The target was a bacterial protein containing a TNase-like domain, a fold named after staphylococcal thermonuclease. The binding site spanned a patch of beta strands and the loops around it.

Target sequence: MNLNTTLKSLALTLSMSVVATAAQADFVGKVVRISDGDTITVLNNNNEQIRVRFNQIDAPEKSQAFGQKSRQNISFLHETIVYVQENSKDRYGRTLGTIFQMRTNQVPNLNIVNSVNYKQVKDGYAWAYREYLKDKIILSAESNARSQRLGLWADPNPVYPSQYRHNK

The starting design was a 69-residue minibinder: DDSNTVSLEKLEELAEEVRRKFAESGGKNVIPFRYKGLEAEAHVRKGMSDEFLEAVIIMAIIKAQAAAQ

Backbone model:
């Protein structure tokens, strides 16, 4: 048996497994709760409640300045069906996802600029989460929101959610 | 310029096909269908609303398109 043939077979199998696993992680569900501007609960087609944190963004905490406005900016999601592109899980086991509205007659375009994640930053209701950022266009959306003083940027000194949480 | 739009009429036809196949199968929760030459699988459950079933069909098309690349 040729060792090179065995190794090539293993590499092909691993590549296919990775792609298949990523595609299976995506799901559709109905939004049954909006906790804050970057966290929702979705009821999947098995009637399981899945808590989803919006990937790559950080919204004001619920009790923080602009927290309620950030939540309100995605209130249109309540009782609607969304497509959740599951990117990973956080250290607390929550799904980190990119959220797309489902329109009844359209296959959604899964480009990040069409995501609710991007909308939150573009409208000035969340920061780009720089530590884990993969889509740099989200930084451009934040810069544009800042320059137009949209949402939280109407405040000249908005407080990062991590700093707010740290405040003693 | 939405090149990946499923007409409402086609989506209703696919939903009717999936519901019929589900009933004929005795309740199998994976129902195959075809769309524009793609083989797709709808993951369905009894009592699913029309709105949700259509979302499941669209998701199945997305996954079939990804697998074809």

All structures and outcomes here were computed, and none was measured at the bench. Each mutant was compared with the working design, the best binder up to that point, and mutations always refer to the binder.

## Mutant 1: Leu11Ile

Leu11, in the binder's first helix, rested against target Asn105. Swapping it for isoleucine left predicted binding unchanged. Ile11 only grazed target Thr104, and elsewhere one hydrogen bond was lost and another gained, perhaps an even trade.

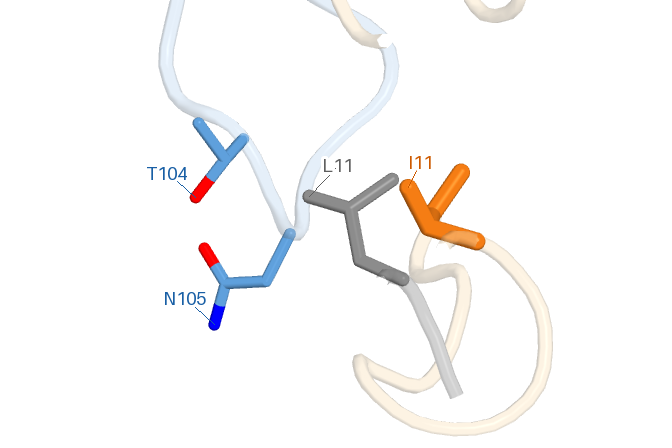
Leu11Ile beside target Thr104 and Asn105, with the old side chain gray, the new one orange and target residues blue. These views use one predicted model apiece and draw its polar contacts as dashes; the text goes by what most predictions agree on, which may be fewer bonds.

## Mutant 2: Asp2Ser

Asp2, in the binder's opening loop, had no lasting contact with the target. Serine was predicted to be harmless. It found no partner either, so the charge here probably mattered little.

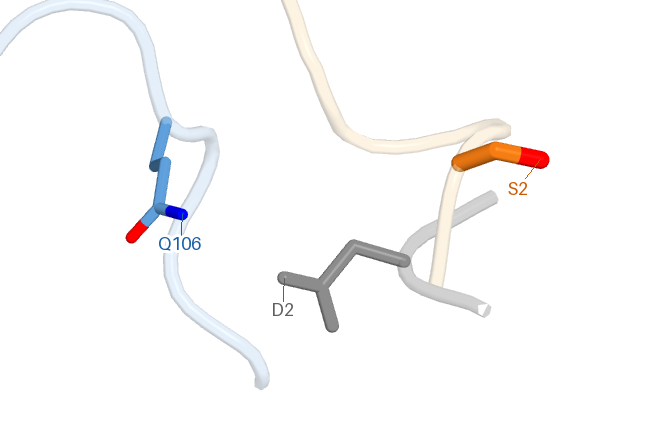
Asp2Ser, shown with target Gln106.

## Mutant 3: Glu51Tyr

Glu51, in the binder's second helix, lay against target Ile81. The tyrosine mutant ranked worse. Tyr51 met the same isoleucine, and the contacts did not explain the decline.

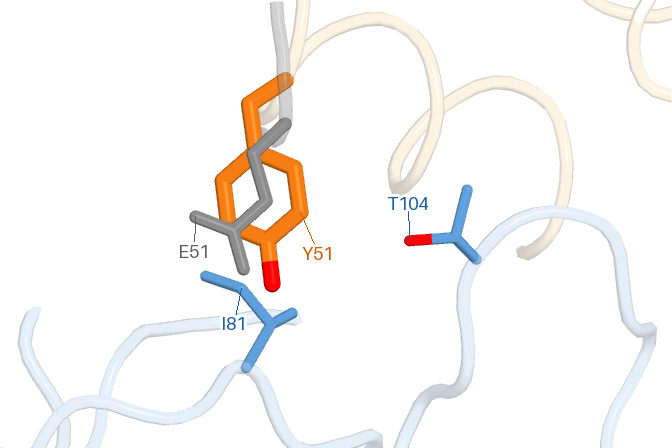
Glu51Tyr with target Ile81 and Thr104.

## Mutant 4: Glu51Val + Glu54Met

Two glutamates of the second helix changed together: Glu51, which leaned on target Ile81, and Glu54, which brushed target Thr104. Predicted binding was reduced. Val51 scarcely reached Ile81, Met54 had no steady partner, and binder Val6 lost its backbone hydrogen bond to target Asn105. The added hydrophobic surface apparently found nothing to cover, though either mutation could have been responsible.

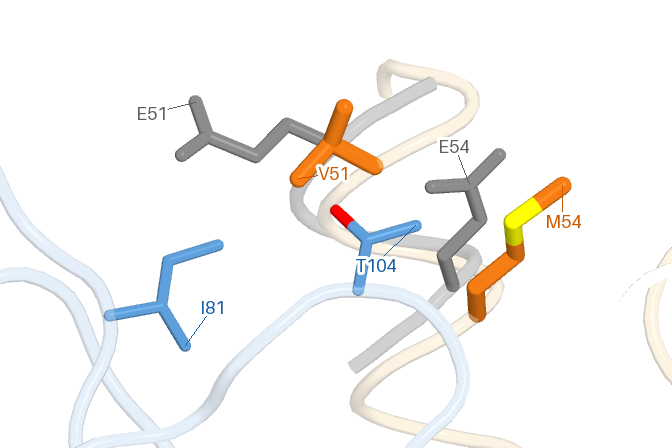
Glu51Val + Glu54Met with target Ile81 and Thr104.

## Mutant 5: Glu51Ser + Phe52Leu

Glu51 touched target Ile81, while its helix neighbor Phe52 covered target Val28, Gly29, Asn45 and Ile81. The pair ranked level with the working design. Ser51 just skimmed Ile81 and Leu52 kept only Asn45, but binder Val56 now reached that asparagine too, possibly compensating.

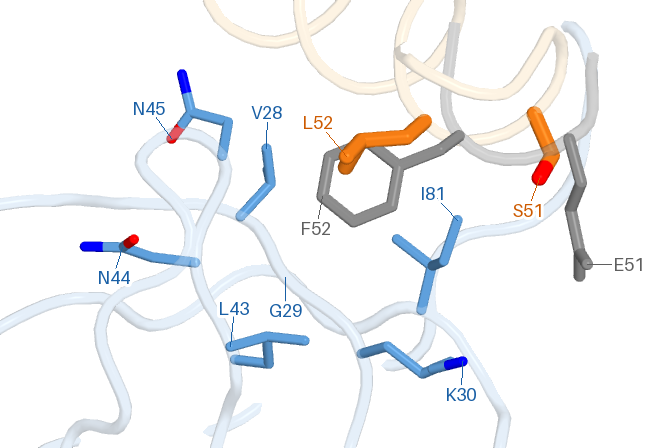
Glu51Ser + Phe52Leu with target Val28, Gly29, Asn45 and Ile81.

## Mutant 6: Val6Thr + Arg45Thr

In the binder's loops, Val6 shared a backbone hydrogen bond with target Asn105, and Arg45 lay against target Asn46 and hydrogen-bonded to it. With threonine at both positions, predicted binding was unchanged. Both bonds disappeared, as did one between binder Asn4 and target Val107. The contacts left it unclear why these losses were tolerated.

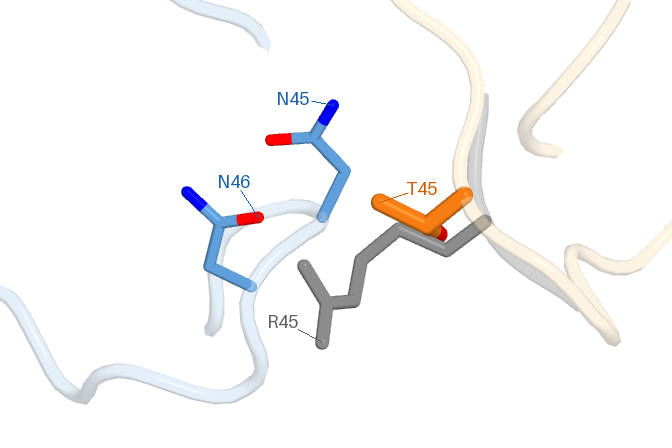
Arg45Thr beside target Asn45 and Asn46.

## Mutant 7: Ile58Thr

Ile58, in the second helix, nestled among target Met102, Gln106 and Val107. Threonine was predicted to be harmful. Thr58 lost Gln106, although binder Met48 picked up target Asn45. A smaller, more polar side chain probably covered this largely hydrophobic patch less well.

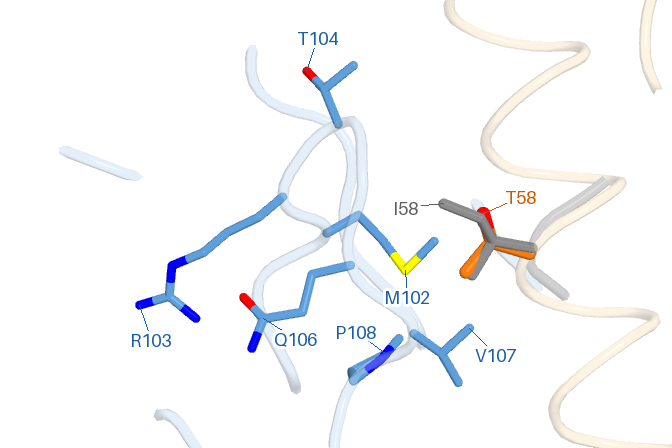
Ile58Thr with target Met102, Gln106 and Val107.

## Mutant 8: Phe52Met

The working design was still the starting sequence, with Phe52 spread over target Val28, Gly29, Asn45 and Ile81. Methionine improved predicted binding and was carried forward. Met52 kept all those partners but Val28, and binder Val56 gained contact with target Asn45. A long, flexible side chain may have fitted this surface better than a rigid ring, while reaching more of it than leucine had.

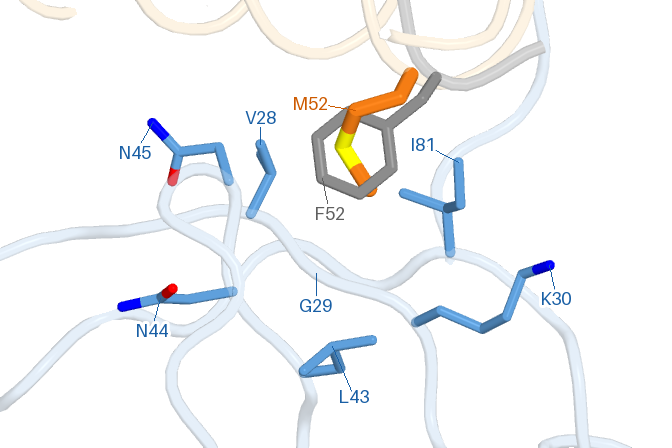
Phe52Met with target Val28, Gly29, Asn45 and Ile81.

## Mutant 9: Arg45Lys + Lys63Tyr

In the new working design, binder Arg45 hydrogen-bonded to target Asn47 and the backbone of target Asn45. Lys63, in the second helix, bonded to the backbone of target Asp26. This mutant ranked worse. Lys45 lost both bonds and rested on target Asn46, while Tyr63 kept the Asp26 bond and reached target Ala23 and Gln24. Those additions may not have offset the lost bonds or the lost positive charge beside Asp26.

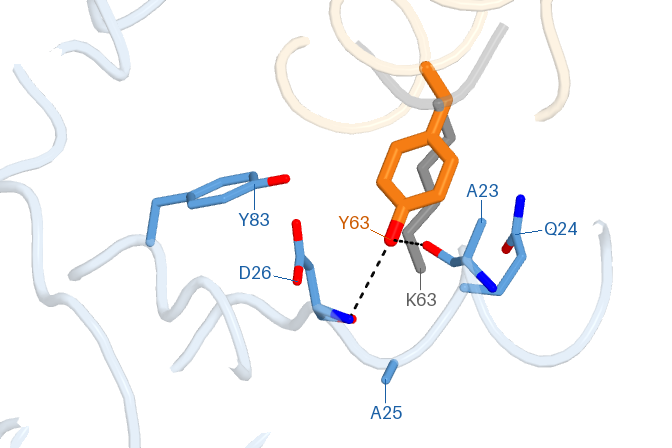
Lys63Tyr with target Ala23, Gln24 and Asp26.

## Mutant 10: Met59Gln

Met59, in the second helix, sat on a hydrophobic cluster of target Phe27, Val28 and Tyr83. Glutamine reduced predicted binding. Gln59 lost Phe27 and hydrogen-bonded to the backbone of target Asp26, while binder Lys63 gave up its own bond there. The mutation seemingly sacrificed nonpolar packing merely to exchange one hydrogen bond for another.

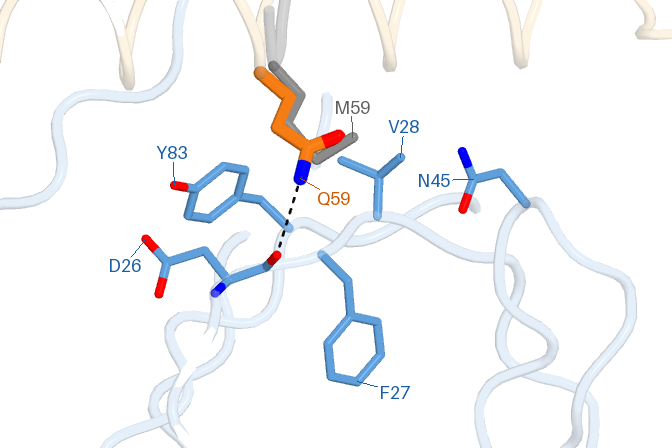
Met59Gln with target Asp26, Phe27, Val28 and Tyr83.

## Mutant 11: Ser7Glu

Ser7, in the opening loop, made only glancing contact with target Asn105. Glutamate was predicted to be harmless. Glu7 had no consistent partner, suggesting that its charge stayed in solvent.

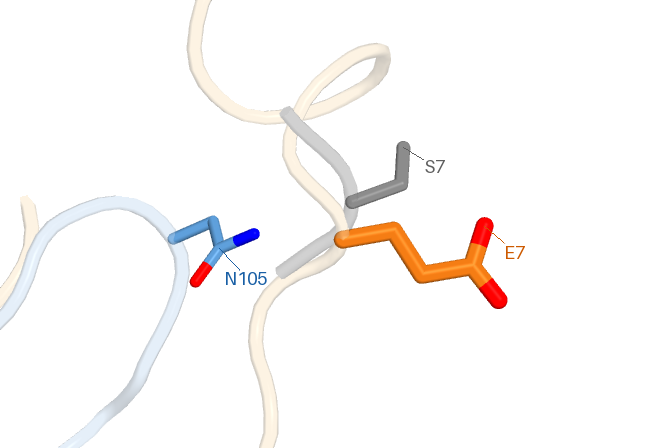
Ser7Glu, shown with target Asn105.

## Mutant 12: Arg45Pro + Gln69Met

Binder Arg45 held hydrogen bonds to target Asn45 and Asn47, whereas Gln69, at the binder's end, had no stable contact. Together the mutations were predicted to be harmful. Pro45 only brushed target Asn45, and Met69 grazed target Ser15. Since threonine had been tolerated at position 45 in an earlier pair, proline's backbone constraint may have mattered beyond the lost bonds, but its effect was not isolated.

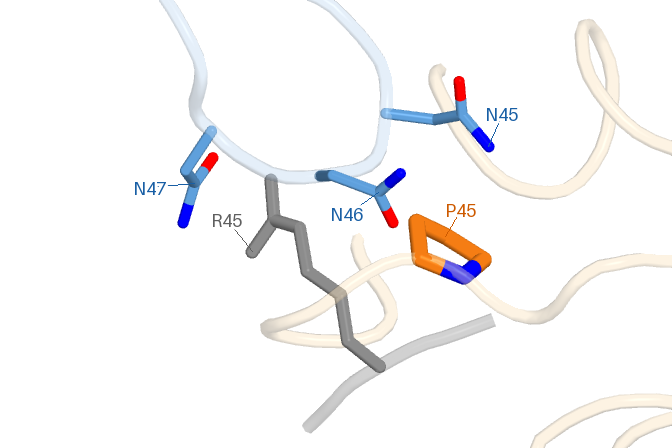
Arg45Pro with target Asn45, Asn46 and Asn47.

## Mutant 13: Asn4Asp + Met59Gln

Asn4, in the opening loop, lay against target Val107 and shared a backbone hydrogen bond with it. Met59 covered target Phe27, Val28 and Tyr83. Predicted binding was reduced. Asp4 kept only the backbone bond, while Gln59 lost both aromatic partners and again replaced binder Lys63 in bonding to target Asp26. Given mutant 10, glutamine alone could account for the decline.

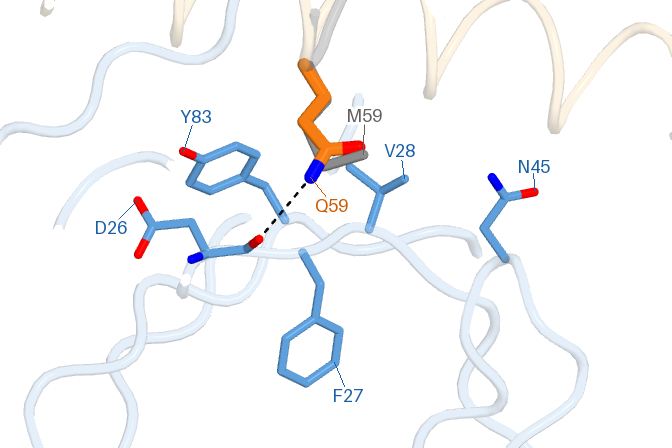
Met59Gln with target Asp26, Phe27, Val28 and Tyr83.

## Mutant 14: Leu8Ser

Leu8, in the first helix, leaned on target Asn105. The serine mutant ranked about the same. Ser8 hardly reached the asparagine, so leucine's contact with that polar residue had probably contributed little.

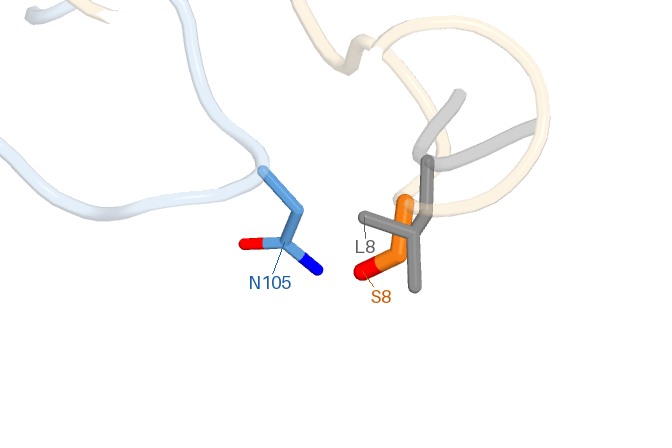
Leu8Ser beside target Asn105.

## Mutant 15: Ile62Leu + Ala66Gln

Late in the second helix, Ile62 touched target Tyr83, Val107 and Pro108, while Ala66 had no steady partner. The pair ranked better and joined the working design. Leu62 kept all three contacts and added target Leu110, which Gln66 also brushed. Binder Lys63 exchanged its backbone bond to target Asp26 for a salt bridge with that residue and a hydrogen bond to target Tyr83. Binder Val6 gained another bond to target Asn105. Leucine's different branching may have seated the helix better, although neither mutation was tested alone.

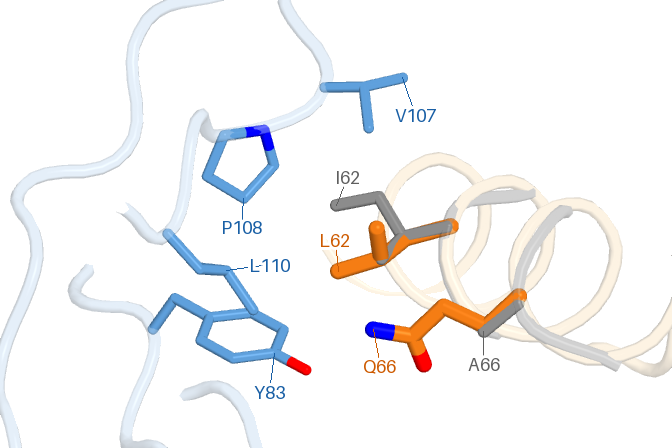
Ile62Leu + Ala66Gln with target Tyr83, Val107, Pro108 and Leu110, the old binder overlaid on the new pose.

## Mutant 16: Ala55Arg + Ile58Thr

On the second helix, Ala55 touched target Val28, and Ile58 now met target Met102, Asn105, Gln106 and Val107. Predicted binding was unchanged, so the pair was not kept. Thr58 lost Met102 and Val107, but Arg55 stretched over target Ile81 and Met102 and hydrogen-bonded to target Thr104. Because Ile58Thr alone had ranked worse, arginine's long side chain plausibly made up the difference.

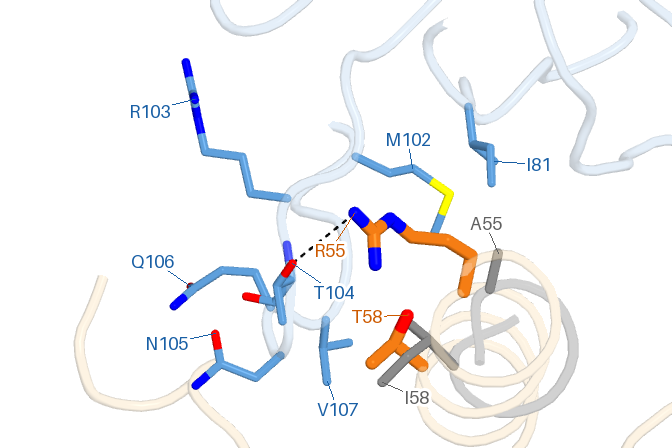
Ala55Arg + Ile58Thr with target Ile81, Met102, Thr104 and Val107.

## Mutant 17: Met48Trp

Met48, in a binder loop, rested on target Asn45. Tryptophan was predicted to be harmful. Trp48 kept that contact, but binder Val56 lost it, and binder Ile58 lost target Gln106. The bulky ring may have nudged the second helix out of position.

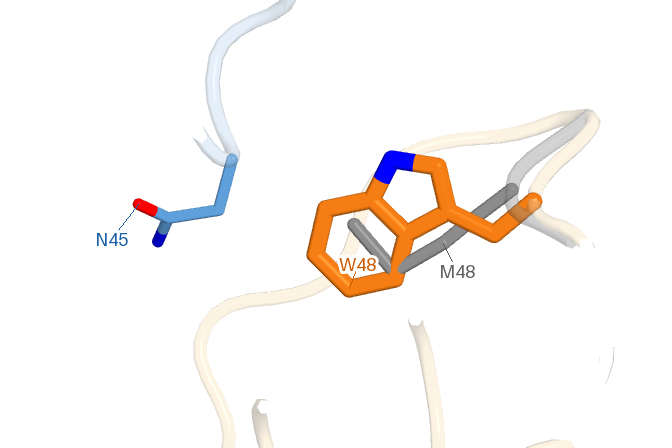
Met48Trp beside target Asn45.

## The final design

The best design carried Phe52Met + Ile62Leu + Ala66Gln. It ranked far better than the start, and its interface was predicted with confidence.

Final sequence: DDSNTVSLEKLEELAEEVRRKFAESGGKNVIPFRYKGLEAEAHVRKGMSDEMLEAVIIMAILKAQQAAQ

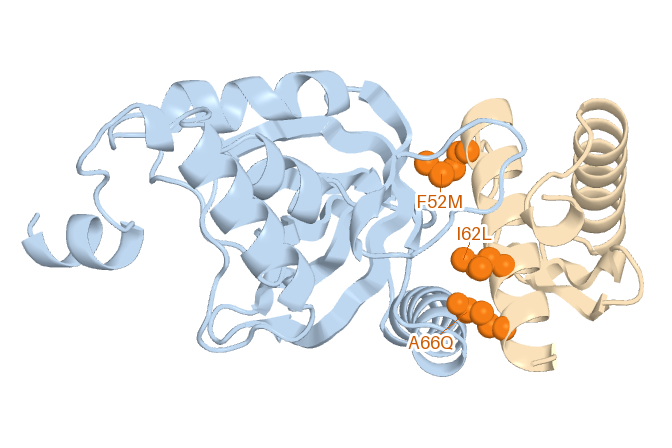
The final complex, with the target pale blue, the binder pale orange and the side chains changed from the start as orange spheres.

Against this target, the predictions favored a helix presenting a hydrophobic face to the strands and nearby loops. On the binder, that meant flexible methionine at 52 over target Gly29 and Asn45, isoleucine at 58 against target Met102 and Val107, and methionine at 59 on target Phe27, Val28 and Tyr83. Leucine at 62, introduced with glutamine at 66, extended the face to target Leu110.

Polar contacts framed this core. Binder Lys63 offered a positive charge to target Asp26, and the backbone at binder positions 4 and 6 paired with target Val107 and Asn105. Binder positions 2, 7, 8 and 11 accepted the substitutions tried.

The predictions argued against polar replacements at binder position 59, or at 58 without compensation nearby, and against large aromatics at 48 and 51. Lysine or proline at 45 and tyrosine at 63 also looked unfavorable, though each was tried only as part of a pair.